# Tuning a helical minibinder against a Streptomyces dehydratase

The starting design is a 92-residue minibinder that lays its fourth helix across a mostly helical patch of the target, with its third and fifth helices adding support. The target is a putative pterin-4-alpha-carbinolamine dehydratase from an unclassified Streptomyces.

Target sequence: MPSDPLSQKEIEDRLRELPGWAFGDDRIERTYRVGTHRDAGALVAHICAVQDELNHHSELTLGYNTVRLSVNSHDAGDVVTEQDFGLAERVEALAPAHGAS

Starting binder: MSKLEELLKKASEEEKEKVEEAKRELVEALIEKGFSKEEAEKIAKLLAEKKAKHFKNAEQLALFIAATVLLVKMYDNKEEVKTAIESILLSQ

Backbone model:
């Protein structure tokens, strides 16, 4: 079942718990900076494994020493839902172990 | 006292069990990819010990270890897994 769209207020409330994440254009996004290109690749691989487990995938951009995620829920009409925040929280739980800030 | 010991000291029994279950699953996943039991147990122990400093509590550590099980399962062979795990362990 698709998740319900979140209201502007609900999104703002959830973002207060996720410093570094931002809302715009009906998506939430964050860019992580890491120490090396190898660290960025390892972080991407870890995120991919989590996204497959959740069956919910972001747009991932691998830079030299950055990883950017941008996500919303296509099955809810390309808007932000609880699933997007679920993904953000899972990524927040693993990113520090990669030296990401 | 190590950071892992600090996290576990304040953890509930349920939280401790989540960490131990995640470590057991990681050991099993590593064995399936060709690591010996001894190697797999050493990796799980080291991962928990080295990375505990990044987490506020044992539940977050357990989630990280569980995510690492997913990473291990994503690869086809021991060498790919070894490279991925070493990268995580070397990261500060």
């Amino acid at each position: 079942m698709p998740s319900d769209p979140l209201s502007q207020k609900e999104i703002e409330d959830r973002l207060r718990e996720l410093p570094g994440w931002a809302f715009g254009d009906d998506r939430i996004e964050r860019t992580y900076r890491v120490g090396t290109h190898r660290d960025a690749g390892a972080l991407v691989a870890h995120i991919c494994a989590v996204q497959d487990e959740l069956n919910h995938h972001s747009e991932l951009t691998l830079g030299y020493n950055t990883v950017r995620l941008s996500v919303n829920s296509h099955d809810a009409g390309d808007v932000v839902t609880e699933q997007d925040f679920g993904l953000a929280e899972r990524v927040e739980a693993l990113a520090p172990a990669h030296g990401a800030s | 006292m190590s950071k892992l010991e600090e996290l576990l000291k304040k953890a509930s029994e349920e939280e401790k069990e989540k960490v131990e279950e995640a470590k057991r699953e990681l050991v099993e996943a590593l064995i399936e990819k060709g690591f010996s039991k001894e190697e797999a147990e050493k990796i799980a122990k080291l991962l928990a010990e080295k990375k505990a400093k990044h987490f506020k509590n044992a539940e977050q550590l357990a989630l990280f270890i569980a995510a690492t099980v997913l990473l291990v399962k994503m690869y086809d062979n021991k060498e790919e897994v070894k490279t991925a795990i070493e990268s995580i362990l070397l990261s500060q």

On binder helix 4, Phe64, Ala67, Thr68 and Leu71 surround target His46, while Leu70 and Met74 cover the area around target Ala49. Helix 3 meets target Pro96 and Ala97, and helix 5 reaches target Arg38, His98 and Gly99. All structures here are predicted, and every binding verdict is computed from them, not measured.

## Step 1

The binder bearing p.Phe64Lys+p.Gln92Met is predicted to stick far worse than the starting design. Binder Phe64 nestles against target His46, Leu94 and Ala97, whereas binder Gln92 only grazes target Gly99. The variant has no reliable docked arrangement. Putting a charge into that largely nonpolar site is the likelier problem, though the changes aren't separated.

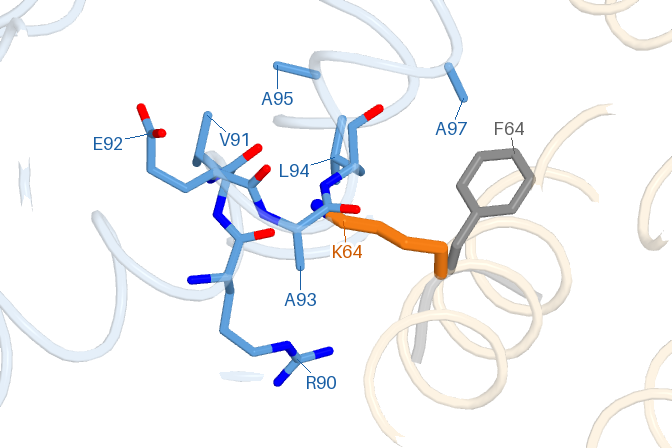
Binder p.Phe64Lys overlaid on the earlier pose, with the old side chain gray, the new one orange, and target residues including Leu94 and Ala97 blue. Dashes in these pictures mark polar contacts in a single prediction; the text goes by what most predictions agree on, which may be fewer bonds.

## Step 2

Against the current lead, still the starting design, p.Phe64Leu+p.Ser91Leu loses heavily on predicted affinity. The binder gives up both its aromatic ring at 64 and the serine that hydrogen-bonds to the backbone of target His98 and Gly99. With no trustworthy complex to inspect, either change could be responsible.

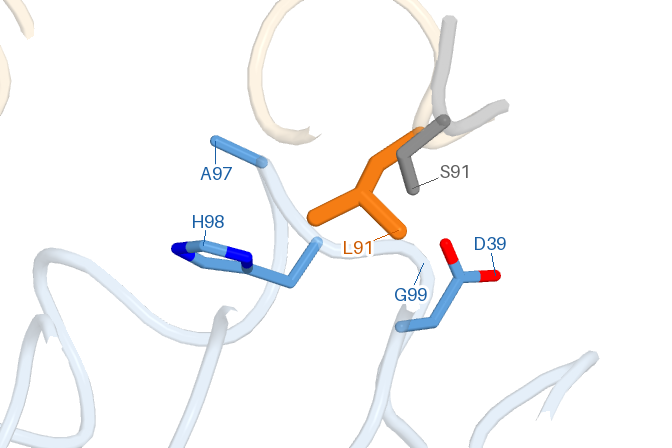
Binder p.Ser91Leu overlaid on the earlier pose, near target Asp39, His98 and Gly99.

## Step 3

The change p.Phe55Tyr is a loss for predicted binding. Binder Phe55 sits in a loop and brushes target Ala93 and Ala97. Tyrosine adds only a hydroxyl, yet the docking becomes uncertain, and those light contacts don't explain why.

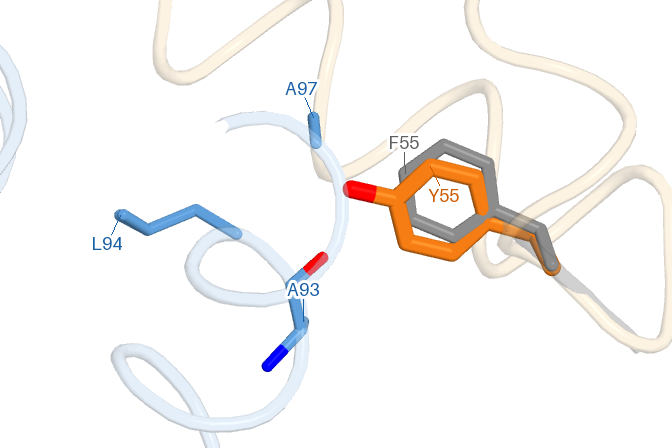
Binder p.Phe55Tyr superimposed on the earlier pose, beside target Ala93, Leu94 and Ala97.

## Step 4

The change p.Ser91Ala is worth a look, because it improves modelled binding. On binder helix 5, alanine still rests against target His98 but drops serine's hydrogen bonds to the His98 and Gly99 backbone. Those bonds seem dispensable, perhaps because they scarcely repay the cost of stripping water from the hydroxyl. This becomes the current lead.

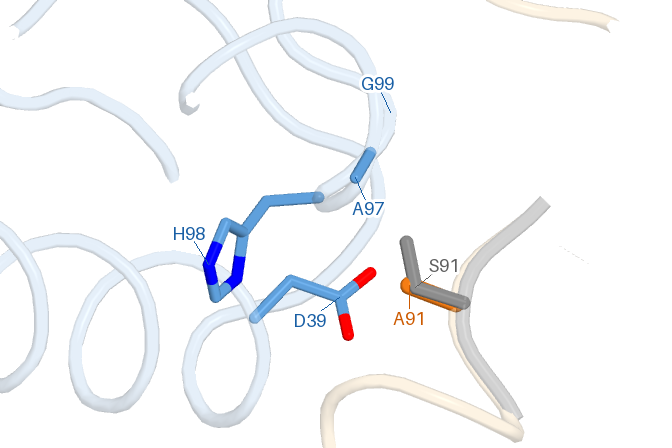
Binder p.Ser91Ala with target Asp39, His98 and Gly99.

## Step 5

With p.Thr68Phe, the binder is expected to hold the target far more weakly than the current lead does. Binder Thr68, in helix 4, hydrogen-bonds to target His46 through both backbone and side chain. Phenylalanine has no hydroxyl and probably crowds the histidine, which would explain why no convincing complex emerges.

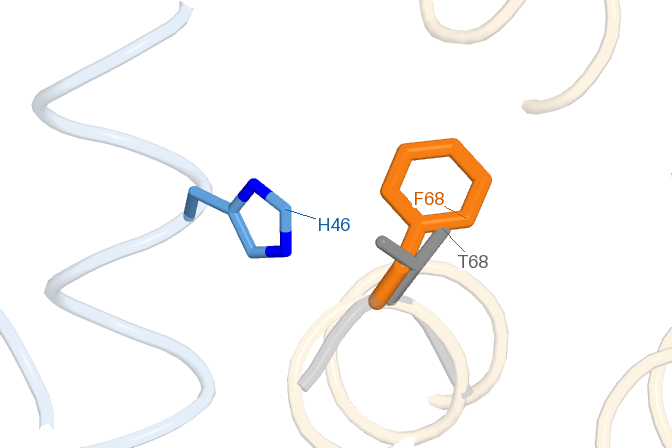
Binder p.Thr68Phe overlaid on the earlier pose, next to target His46.

## Step 6

Compared with the current lead, p.His54Asn+p.Leu70Val loses on computed affinity. Binder His54 lies against target Pro96 and Ala97 and hydrogen-bonds to the proline's backbone, while binder Leu70 covers target Ala49, Val50 and Glu53. Both replacements are smaller and may fall short of these partners, but the variant's placement is too uncertain to tell.

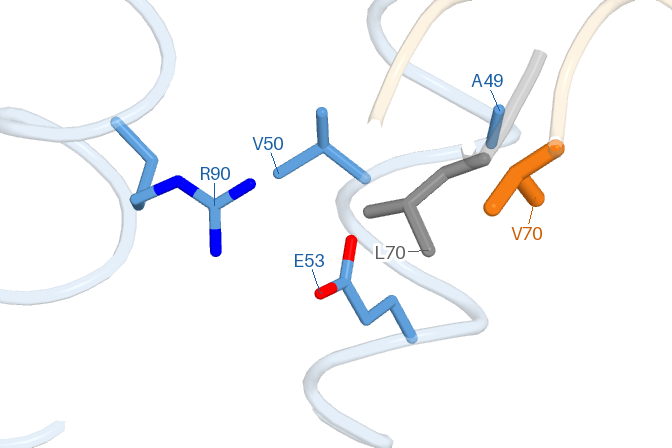
Binder p.Leu70Val with target Ala49, Val50 and Glu53.

## Step 7

The combination p.His54Phe+p.Tyr75Arg+p.Ala91Ile+p.Gln92Leu is a large loss for predicted binding. A phenylalanine side chain cannot reproduce binder His54's hydrogen bond to target Pro96, and isoleucine adds branched bulk where Ala91 meets target His98. Binder loop residues Tyr75 and Gln92 only skim the target beforehand. No dependable pose remains, and no single change can be blamed.

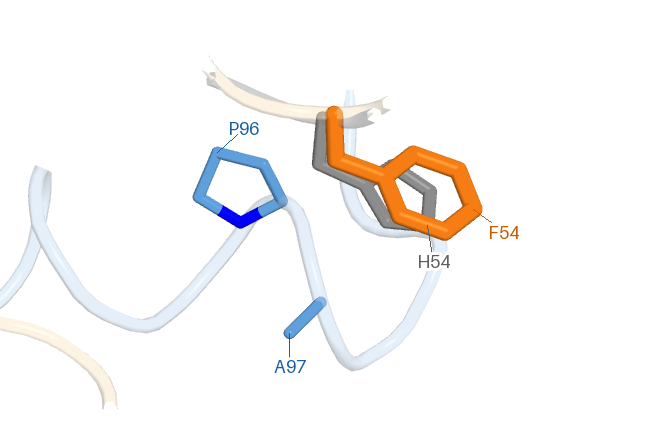
Binder p.His54Phe laid over the earlier pose, beside target Pro96 and Ala97.

## Step 8

The set p.His54Tyr+p.Phe55Val+p.Ala67Asn+p.Tyr75Ser deserves attention, because it severely impairs modelled binding. Binder Ala67 touches target Leu94 and hydrogen-bonds through its backbone to target His46. The other changes replace the binder histidine facing target Pro96 and remove two loop aromatics, possibly loosening the fold. The variant doesn't dock convincingly, so asparagine's own effect is unknown.

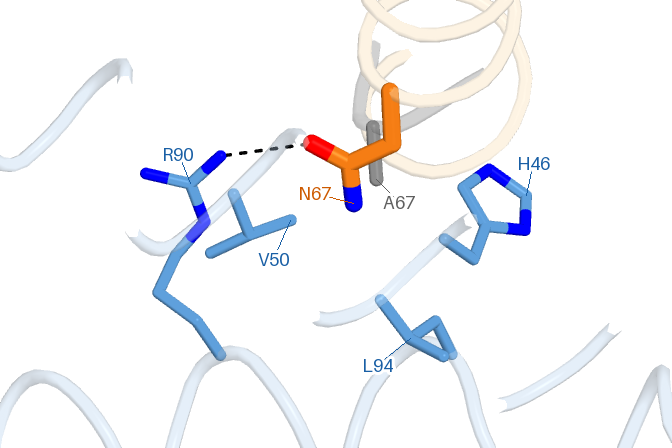
Binder p.Ala67Asn among target His46, Val50, Arg90 and Leu94.

## Step 9

The binder carrying p.Lys51Trp is predicted to stick far worse than the current lead. From helix 3, binder Lys51 leans on target Ala97 and hydrogen-bonds to its backbone. With tryptophan there is no clear binding position, suggesting that the broad, rigid ring fits poorly at this edge.

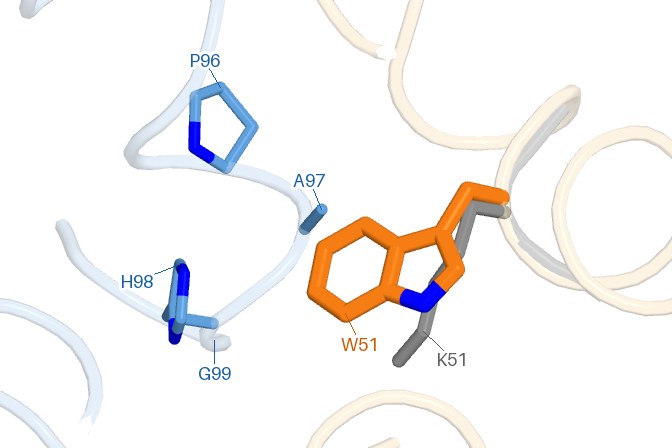
Binder p.Lys51Trp overlaid on the earlier pose, near target Pro96, Ala97 and His98.

## Step 10

Against the current lead, p.Leu63Ser loses badly on expected affinity. Binder Leu63, on helix 4, covers target Ala93, and the serine variant cannot be placed reliably. Serine offers little nonpolar surface and favors helices less than leucine, so both packing and helix stability may suffer.

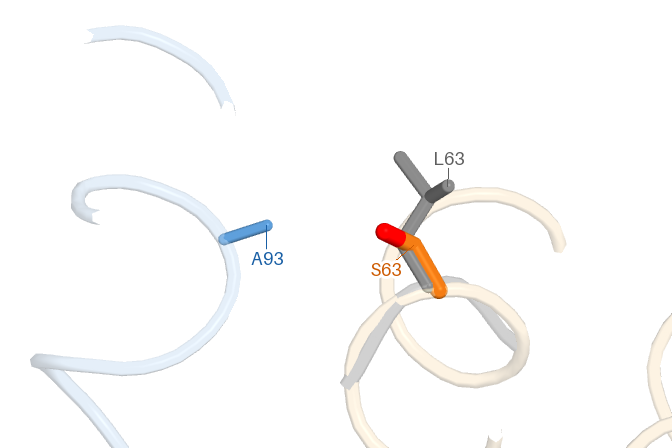
Binder p.Leu63Ser superimposed on the earlier pose, opposite target Ala93.

## Step 11

The pair p.Lys51Ile+p.Ala67Asp is a large gain for predicted binding. Binder Asp67 keeps the backbone hydrogen bond to target His46 and the contact with Leu94, then adds packing against Val50 and a salt bridge to Arg90. Binder Ile51 still touches target Ala97 but loses lysine's hydrogen bond, while binder Gln92 picks one up to that residue's backbone.

The new charge pair is an appealing explanation, although neither change is tested alone. Both go forward in the current lead, alongside Ala91.

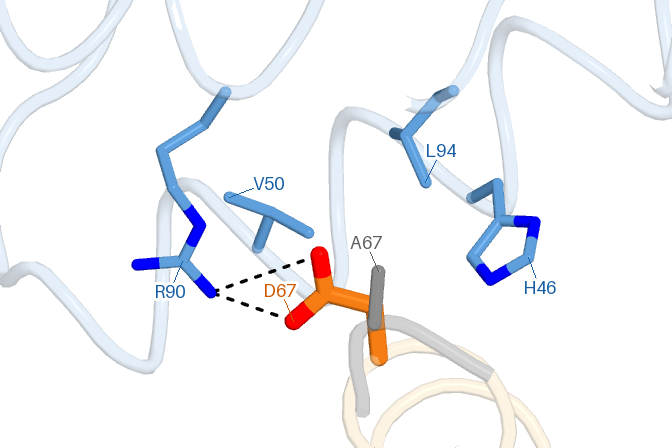
Binder p.Ala67Asp among target His46, Val50, Arg90 and Leu94.

## Step 12

The set p.Leu63Tyr+p.Phe64Thr+p.Met74Tyr+p.Ser87Tyr merits a look, because it sharply weakens computed binding. Binder Thr64 retains target Leu94 but loses the ring's contacts with His46 and Ala97. Binder Tyr74 keeps target Cys48 and Ala49 but misses Ala45, and the light contact at binder position 63 fades. Binder Ile51 and Asp67 also shed packing, and Thr68 loses its backbone hydrogen bond.

Fresh contacts, including binder Tyr87 against target Arg38 and Ala42, apparently cannot make up for a loosened center.

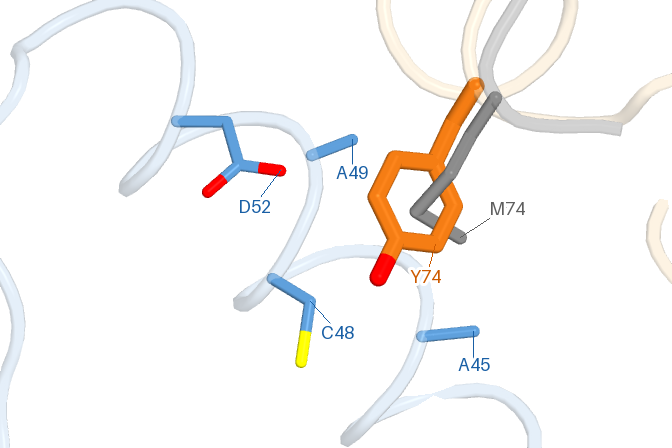
Binder p.Met74Tyr with target Ala45, Cys48, Ala49 and Asp52.

## Step 13

The binder bearing p.His54Asn+p.Leu70Ile+p.Met74Gly+p.Ile88Gln is expected to grip far less well than the current lead. These changes disturb packing on target Pro96, Ala49 and His98, across all three contacting helices, and leave no credible pose. Glycine removes the side chain at binder position 74 and may destabilize helix 4, though its share isn't isolated.

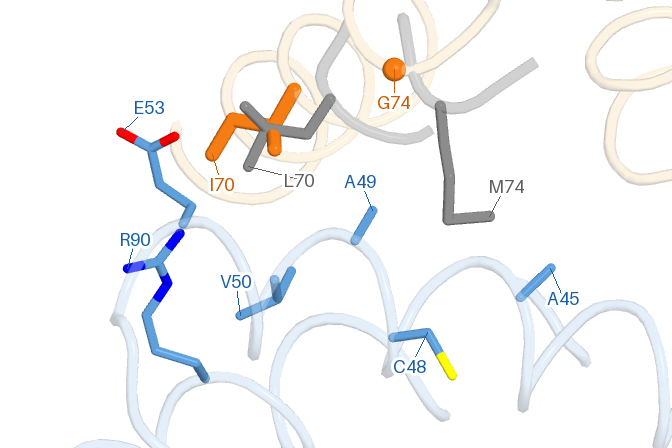
Binder p.Leu70Ile+p.Met74Gly with target Ala45, Cys48, Ala49, Val50 and Glu53.

## Step 14

Next to the current lead, p.Ile88Tyr loses by a wide margin on predicted affinity. Binder Ile88, on helix 5, sits against target His98. The tyrosine variant finds no settled position, plausibly because a long, polar-tipped ring cannot use the space that suits a compact aliphatic group.

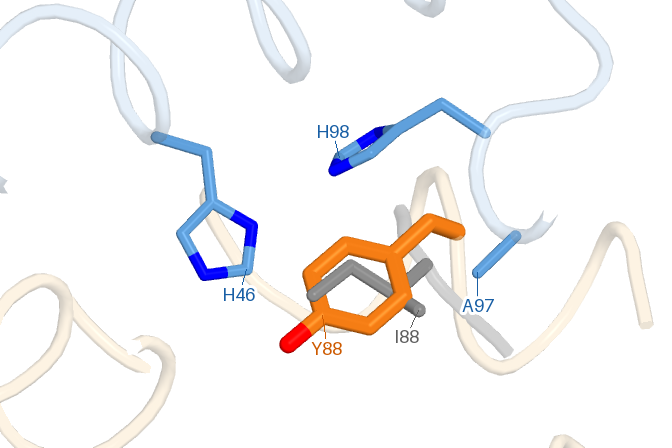
Binder p.Ile88Tyr near target His46, Ala97 and His98.

## Step 15

The combination p.His54Asn+p.Leu71Arg+p.Leu90Asp+p.Ala91Leu is a major loss for modelled binding. Binder Leu71 lies over target Ala45 and His46, where arginine could bury an unpaired charge. Binder Leu90 hardly reaches target Arg38, and the other changes affect contacts with target Pro96 and His98. The resulting pose is unreliable, so the cause stays open.

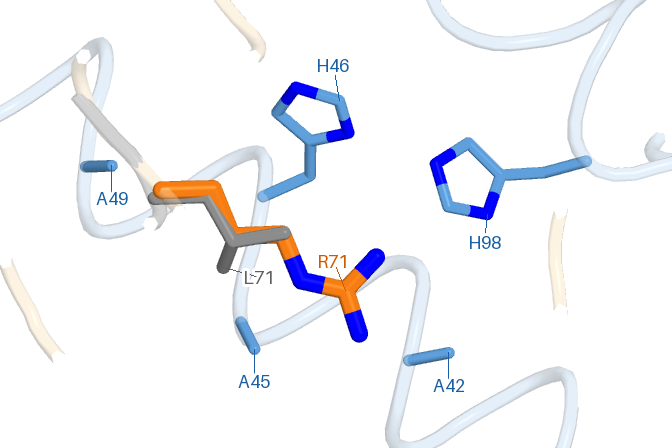
Binder p.Leu71Arg with target Ala42, Ala45, His46 and Ala49.

## Step 16

The change p.Leu71Pro is worth examining, because it greatly impairs predicted binding. Leucine's reach toward target Ala45 and His46 goes, and proline lacks the backbone NH that helical hydrogen bonding needs. Lost packing and a distorted binder helix 4 could both explain the absence of a well-defined complex.

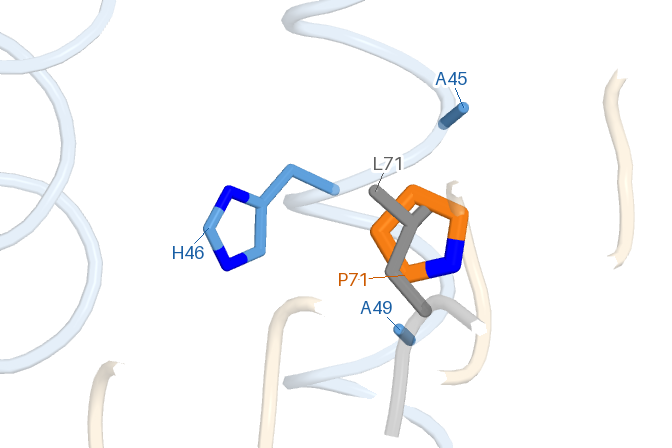
Binder p.Leu71Pro beside target Ala45, His46 and Ala49.

## Step 17

The binder bearing p.Glu25Lys+p.Phe55Tyr+p.Ser87Glu+p.Ala91Gln is predicted to stick better than the current lead. Binder Glu87 turns a glancing contact into a salt bridge with target Arg38, and binder Gln91 keeps target His98 while reaching Asp39. Binder Tyr55 hydrogen-bonds to the backbone of target Ala93, which phenylalanine only brushes, and settles against Pro96 and Ala97. Position 25, on binder helix 2, has no lasting target contact before or after.

The same tyrosine hurts in step 3, so either its value depends on the surrounding sequence or the other changes outweigh it. All four are carried forward.

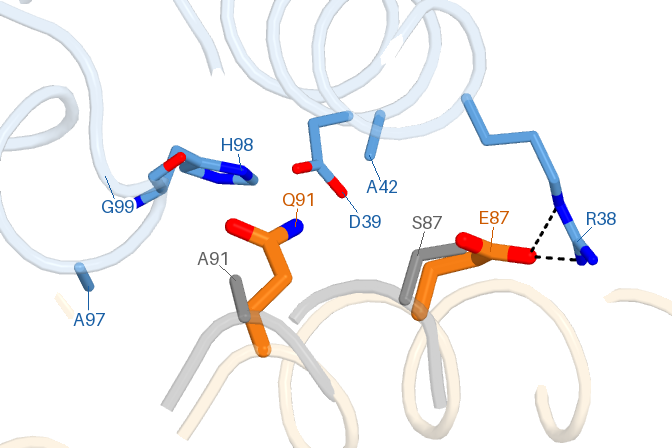
Binder p.Ser87Glu+p.Ala91Gln with target Arg38, Asp39 and His98.

## Step 18

Against the current lead, p.Leu63Lys+p.Gln92Leu loses heavily on computed affinity. Binder Leu63's packing against target Arg90 and Ala93 disappears, as does binder Gln92's hydrogen bond to the target Ala97 backbone. Neither replacement holds a steady contact, and binder Gln91 slips off target His98. Repulsion between the lysine and target Arg90 may contribute.

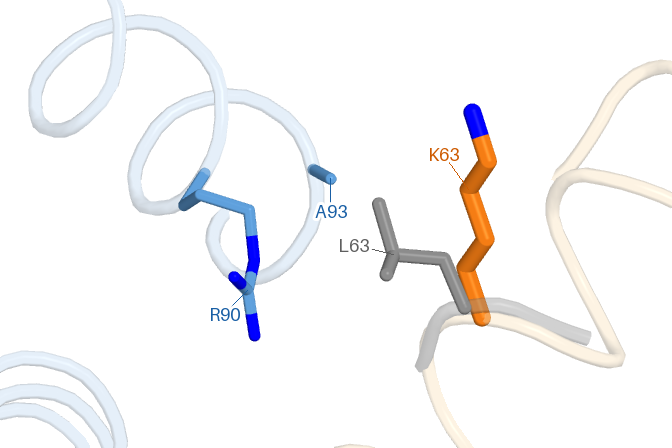
Binder p.Leu63Lys opposite target Arg90 and Ala93.

## The final design and what this target wants

The best design comes from step 17 and is predicted to bind far better than the start, with a confidently modelled interface. It carries p.Glu25Lys+p.Lys51Ile+p.Phe55Tyr+p.Ala67Asp+p.Ser87Glu+p.Ser91Gln.

Final binder: MSKLEELLKKASEEEKEKVEEAKRKLVEALIEKGFSKEEAEKIAKLLAEKIAKHYKNAEQLALFIADTVLLVKMYDNKEEVKTAIEEILLQQ

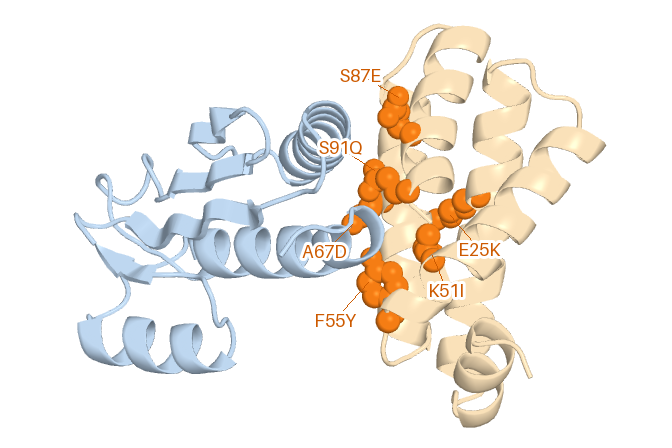
The whole final complex, with the target pale blue, the binder pale orange, and side chains that differ from the start as orange spheres.

The predictions favor a mostly nonpolar face on binder helix 4: aromatic Phe64 against target His46, Leu94 and Ala97, Leu63 over target Ala93, and Leu70, Leu71 and Met74 around target Ala45 and Ala49. Within that face, small, polar Thr68 hydrogen-bonds to target His46.

They also favor designs that pair acids with the target's arginines, binder Asp67 with Arg90 and binder Glu87 with Arg38, though both arrive with other changes. Around target Ala93 to His98, the preferred binder offers compact packing from Ile51 and Ile88, alanine or glutamine at 91, and hydrogen bonds to the target backbone from His54, Tyr55 and Gln92.

Single changes argue against tryptophan at binder position 51, serine at 63, phenylalanine at 68, proline at 71 and tyrosine at 88. More tentatively, combined changes argue against replacing His54 or Phe64, putting positive charge at 63, 64 or 71, or placing large nonpolar side chains at 91 and 92.